Variants of an antibody Fv modelled against a TusA family sulfurtransferase

The target is a sulfurtransferase TusA family protein from Acetobacteraceae.

Target sequence: MQRINIAEMPPHDRAIDITGETCPMTFVRTRLALDSLPEGAILLVRLTGTDPRANVPRAAADQGHDLLDMFDLDDGSAVLVIRKGTA

Starting Fv, numbered sequentially along each chain: VH: QVQLVQSGAEVKKPGASVKVSCKASGYKFRLFAINWMRQAPGQGLEWMGWIQQLINEIKYADKFQGRVTFTLDTSISTAYMELSRLRSDDTAVYYCARILSFGGEPSNYWGQGTLVTVSS VL: DVVMTQSPLSLPVTLGQPASISCRSSQYLLDDDGDTYLHWYLQKPGQSPQLLIYKVSNRASGVPDRFSGSGSGTDFTLKISRVEAEDVGVYYCMQGDRDTLTFGQGTKLEIK

All structures and binding effects described here are computed predictions, not measurements.

With heavy-chain Phe32→Met + Asn35→Met included, the binder is predicted to underperform the starting sequence, which remains the parent sequence. Phe32 rests against target Pro10 and Phe71, while Asn35 hydrogen-bonds to the backbone of target Ala7. Methionine offers neither the ring nor the amide, but the variant cannot be placed reliably and neither replacement can be singled out.

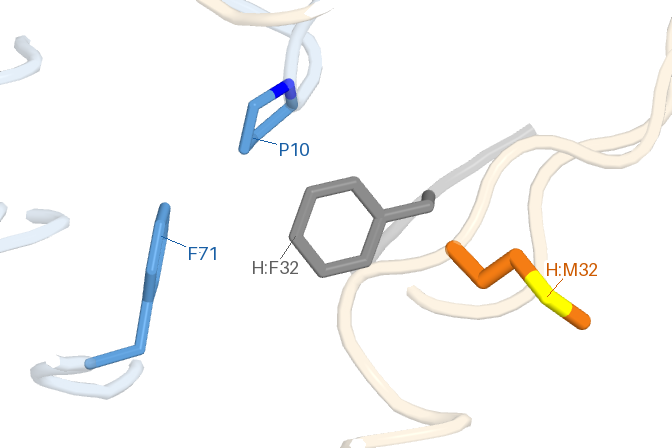
Heavy-chain Phe32→Met, overlaid on the parent pose near target Pro10 and Phe71, with the old side chain gray, the new one orange and target residues blue. Only one of the repeated predictions is pictured each time, with dashes for its possible hydrogen bonds; the text goes by what most predictions agree on, which may be fewer bonds.

If heavy-chain Gly104→Trp + light-chain Tyr37→Phe is made, the binder is expected to bind worse. Gly104 only grazes target Arg46, and Tyr37 lies against target Asn5 and Met9. The new pose is uncertain; the added bulk or the missing hydroxyl could be responsible.

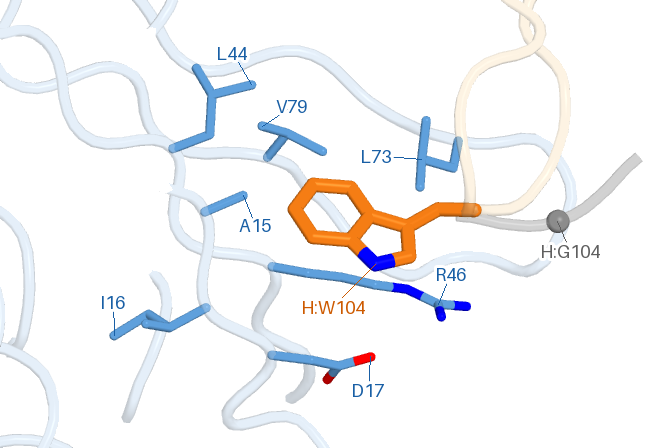
Heavy-chain Gly104→Trp, with target residues including Asp17, Leu44 and Arg46.

Heavy-chain Leu31→Asp + light-chain Tyr37→His is a predicted loss for binding, again without a dependable pose. Leu31 contacts target Asp69, so aspartate may bring like charges together, although the smaller ring at light-chain position 37 could also contribute.

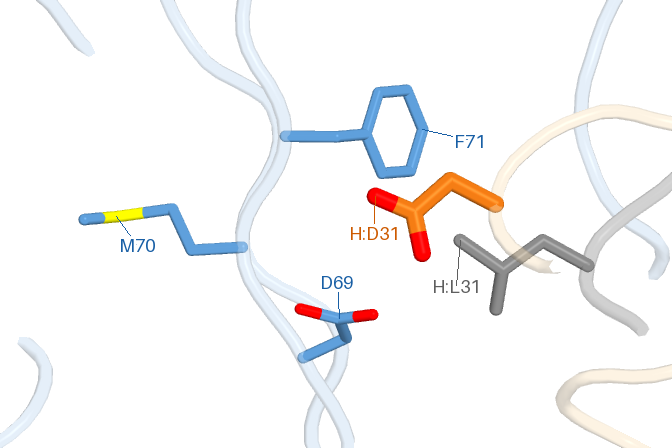
Heavy-chain Leu31→Asp, with target Asp69, Met70 and Phe71.

Heavy-chain Ile99→Phe is flagged as a large predicted affinity gain and enters the parent sequence. Both side chains press against target Glu8. The ring may fill that space more completely, but the contacts do not explain so large an effect. Some even disappear, including the hydrogen bond from light-chain Asp31 to target Asn5.

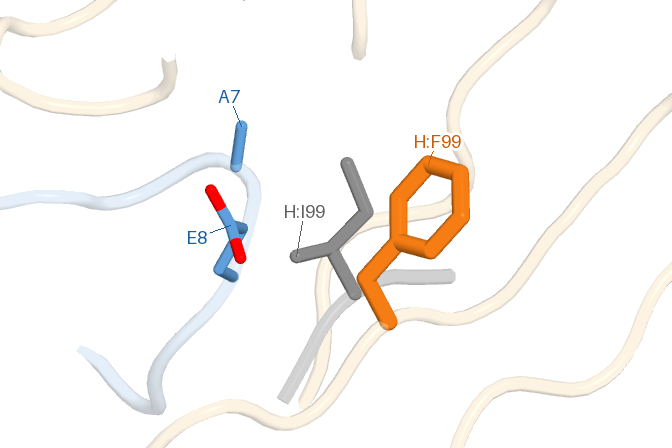
Heavy-chain Ile99→Phe, with target Ala7 and Glu8.

Following heavy-chain Asn35→Phe, modelled binding is sharply reduced, and no reliable pose emerges. Phenylalanine cannot reproduce the hydrogen bond from Asn35 to the backbone of target Ala7. As with the earlier methionine, a larger nonpolar group may be poorly suited to a site beside a polar backbone.

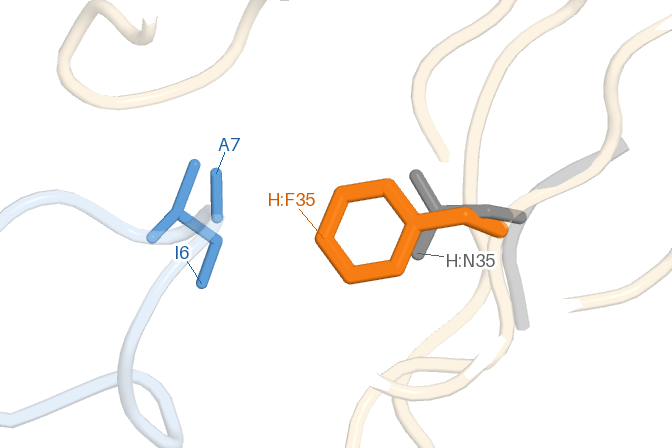
Heavy-chain Asn35→Phe, with target Ile6 and Ala7.

Heavy-chain Arg30→Met + Ser101→Thr gives a predicted affinity gain, and both replacements are carried forward. Arg30 only brushes target Leu68, and Met30 has no persistent partner. Thr101 preserves serine's backbone and side-chain hydrogen bonds to target Glu8, and its added methyl group may steady the loop. Elsewhere, heavy-chain Leu31 reaches target Val81 while heavy-chain Leu54 leaves target Ile42. This step cannot assign the gain to either replacement.

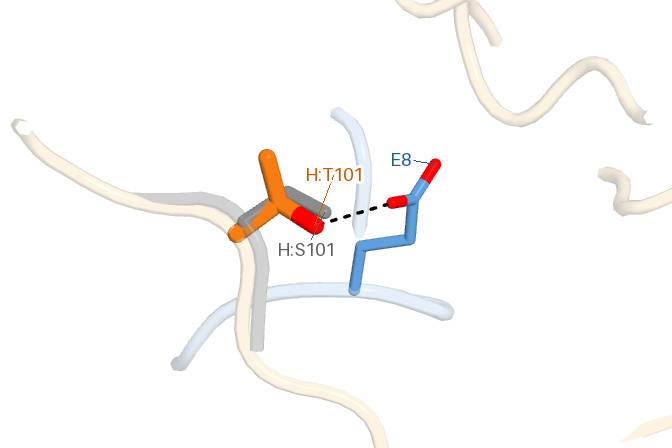
Heavy-chain Ser101→Thr, with target Glu8.

With light-chain Gly96→Ser included, the binder is predicted to underperform the parent sequence. Glycine makes only marginal contact with target Asn5 and Glu8, whereas serine hydrogen-bonds to both and sits against Glu8. These richer contacts do not account for the decline.

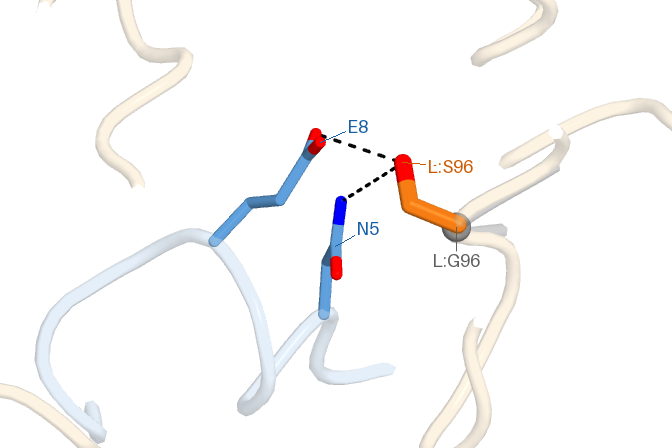
Light-chain Gly96→Ser, with target Asn5 and Glu8.

If heavy-chain Leu100→Ile + Gly103→Arg is made, the binder is expected to bind far worse. Ile100 keeps leucine's contact with target Phe71. Arg103 leans on target Asp17 but lacks the backbone hydrogen bond that Gly103 makes to target Arg46. Either branching near the backbone or the loss of a flexible glycine could strain this loop.

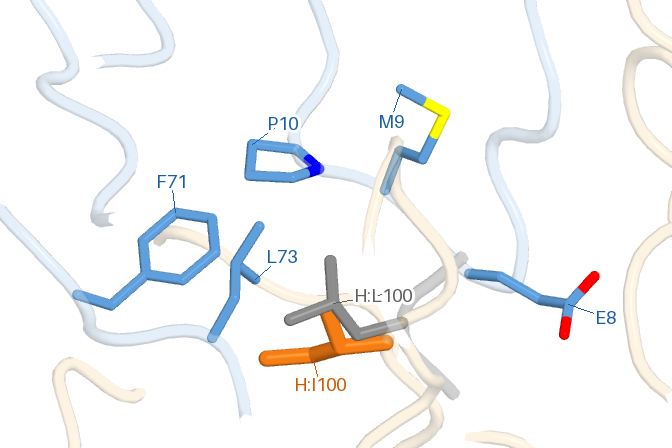
Heavy-chain Leu100→Ile, with target Met9, Pro10, Phe71 and Leu73.

Heavy-chain Leu31→Tyr is a predicted gain for binding and joins the parent sequence. Leucine touches target Leu68, Asp69 and Val81. Tyrosine gives up Leu68 but extends to target Pro10 and Phe71 and hydrogen-bonds to Asp69. A ring tipped with a hydroxyl plausibly suits this nonpolar patch with an acidic edge. Heavy-chain Lys28 also forms a salt bridge with target Asp69, and heavy-chain Leu100 shifts from target Phe71 to Leu73. Heavy-chain Gly103 loses its bond to target Arg46, which therefore appears dispensable.

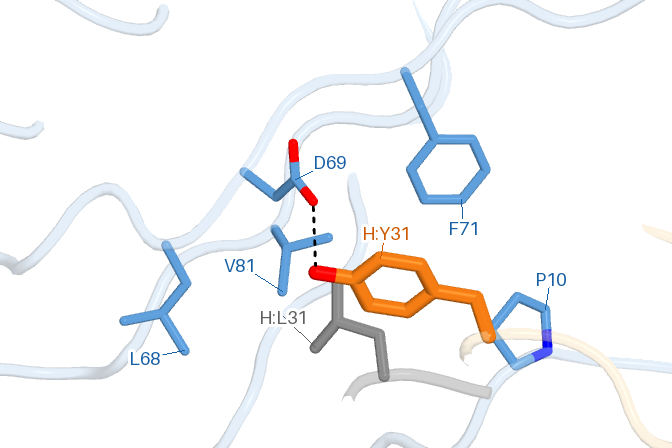
Heavy-chain Leu31→Tyr, with target Pro10, Leu68, Asp69, Phe71 and Val81.

Heavy-chain Ile55→Arg is flagged as a large predicted affinity loss. Isoleucine lies against target Ile6 and Pro11; arginine keeps Pro11 and forms a salt bridge with target Asp13. Meanwhile, heavy-chain Gln52 leaves target Ile6, heavy-chain Glu57 loses its salt bridge with target Arg3, and light-chain Arg98 comes close to that same positive residue. The new ion pair apparently cannot offset the poorer packing and disturbed charges.

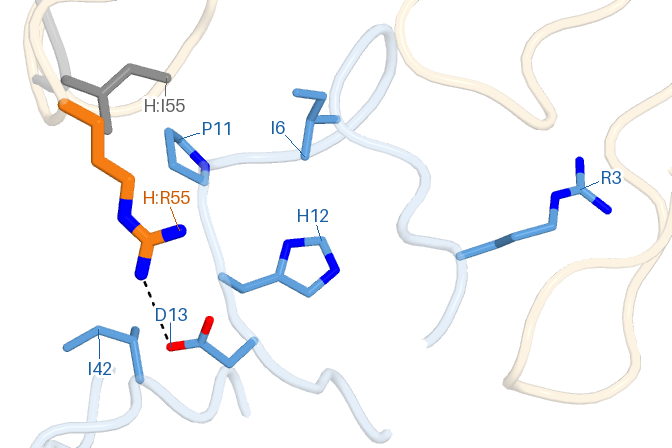
Heavy-chain Ile55→Arg, with target Arg3, Ile6, Pro11 and Asp13.

Following heavy-chain Gln52→Asp, computed binding is greatly reduced. Gln52 rests on target Ile6 and Pro11, a nonpolar surface that a shorter, charged side chain probably covers poorly. The variant's pose is too uncertain to confirm this.

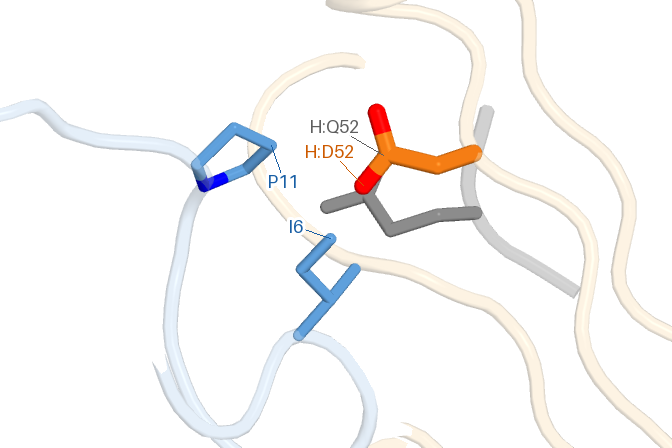
Heavy-chain Gln52→Asp, with target Ile6 and Pro11.

Light-chain Gly96→His gives a predicted affinity loss. In the current parent sequence, the glycine backbone hydrogen-bonds to target Asn5. Histidine touches and hydrogen-bonds to both target Asn5 and Glu8, while heavy-chain Phe102 loses contact with target Asp17. Since serine also adds contacts and fares worse, a side chain here may carry a cost in crowding or backbone strain.

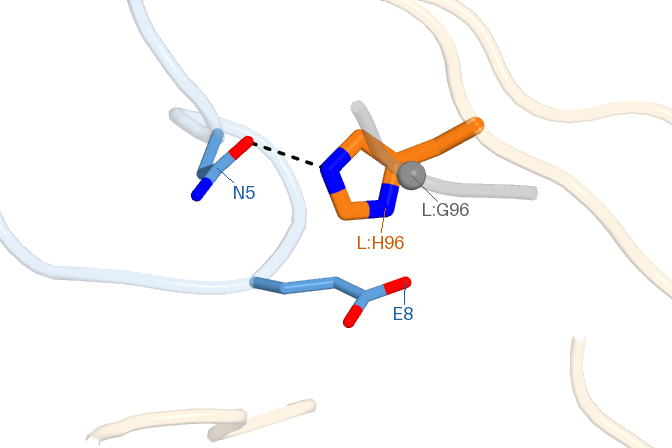
Light-chain Gly96→His, with target Asn5 and Glu8.

With heavy-chain Gln52→Gly included, the binder is predicted to fall far below the parent sequence. Glycine loses target Ile6 and scarcely reaches Pro11. Heavy-chain Tyr31 also shifts toward target Leu68, surrendering its Pro10 contact and its hydrogen bond to Asp69. Together with the aspartate result, this step suggests that position 52 needs enough length to span target Ile6 and Pro11.

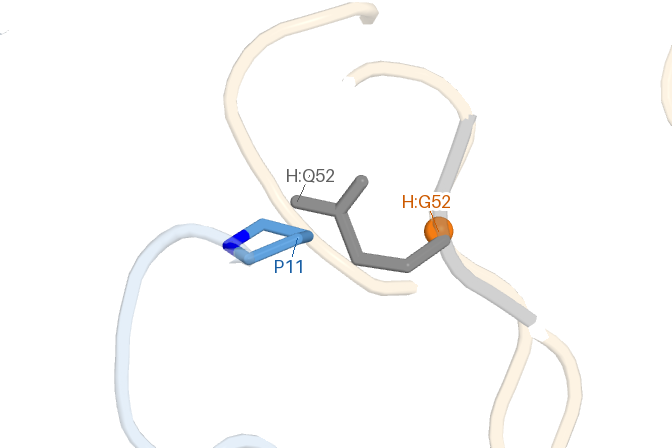
Heavy-chain Gln52→Gly, with target Pro11 and the parent binder overlaid on the new pose.

If heavy-chain Thr101→Gly + light-chain Gly96→Ser is made, the binder is expected to bind far worse. Gly101 retains the backbone hydrogen bond to target Glu8 but loses threonine's side-chain bond and packing. Ser96 engages Glu8 in place of glycine's bond to target Asn5, and the salt bridge from heavy-chain Glu57 to target Arg3 disappears. Serine alone costs less in an earlier parent sequence, which hints that the Thr101 side chain matters.

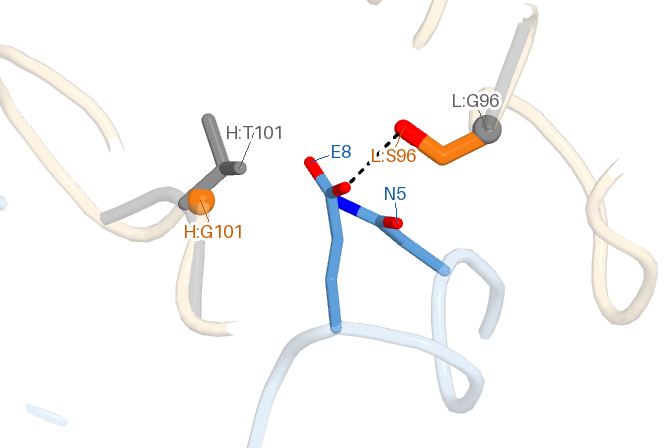
Heavy-chain Thr101→Gly + light-chain Gly96→Ser, with target Asn5 and Glu8.

Heavy-chain Gly104→Lys is predicted to be roughly binding-neutral and is not retained. Glycine skims target Asp17 and Arg46, while lysine makes a backbone hydrogen bond to Asp17. Its charged group forms no salt bridge, which may explain why little changes.

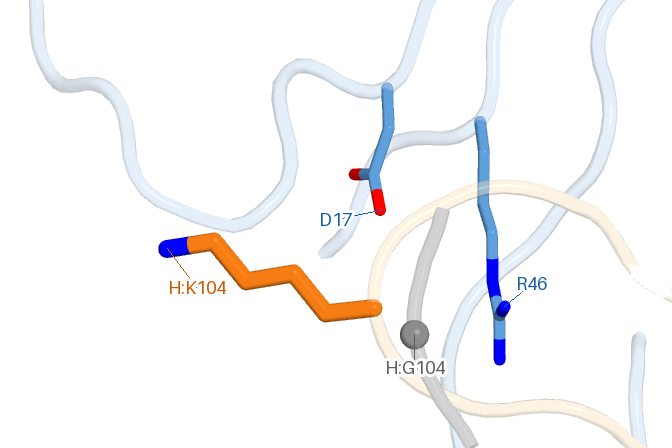
Heavy-chain Gly104→Lys, with target Asp17 and Arg46.

The highest-ranked variant carries heavy-chain Arg30→Met + Leu31→Tyr + Ile99→Phe + Ser101→Thr with an unchanged light chain, and is predicted to bind far better than the starting Fv.

Its sequence: VH: QVQLVQSGAEVKKPGASVKVSCKASGYKFMYFAINWMRQAPGQGLEWMGWIQQLINEIKYADKFQGRVTFTLDTSISTAYMELSRLRSDDTAVYYCARFLTFGGEPSNYWGQGTLVTVSS VL: DVVMTQSPLSLPVTLGQPASISCRSSQYLLDDDGDTYLHWYLQKPGQSPQLLIYKVSNRASGVPDRFSGSGSGTDFTLKISRVEAEDVGVYYCMQGDRDTLTFGQGTKLEIK

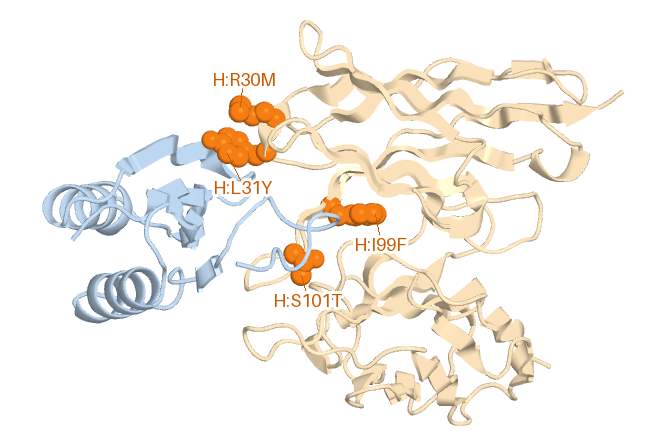
The whole final complex, with the target pale blue, the binder pale orange and side chains that differ from the start as orange spheres.

The predictions favor a binder that surrounds target Glu8, using an aromatic ring at heavy-chain position 99, a small hydroxyl-bearing side chain at heavy-chain position 101 and a hydrogen bond from light-chain His39. They also favor aromatic heavy-chain Tyr31 and Phe32 over target Pro10 and Phe71, with Tyr31 and positively charged heavy-chain Lys28 engaging target Asp69. Target Ile6, Ala7 and Pro11 suit uncharged packing from heavy-chain Trp50, Gln52 and Ile55, alongside the compact amide of heavy-chain Asn35. Heavy-chain Phe102 lies across the target's strands and heavy-chain Glu57 pairs with target Arg3, although neither is varied here.

The predictions disfavor bulky nonpolar groups at heavy-chain position 35, short side chains at heavy-chain position 52, arginine at heavy-chain position 55, and serine or histidine in place of light-chain Gly96. Overall, they favor replacements that extend packing while preserving the key polar contacts, since an extra hydrogen bond or salt bridge does not by itself ensure better predicted binding.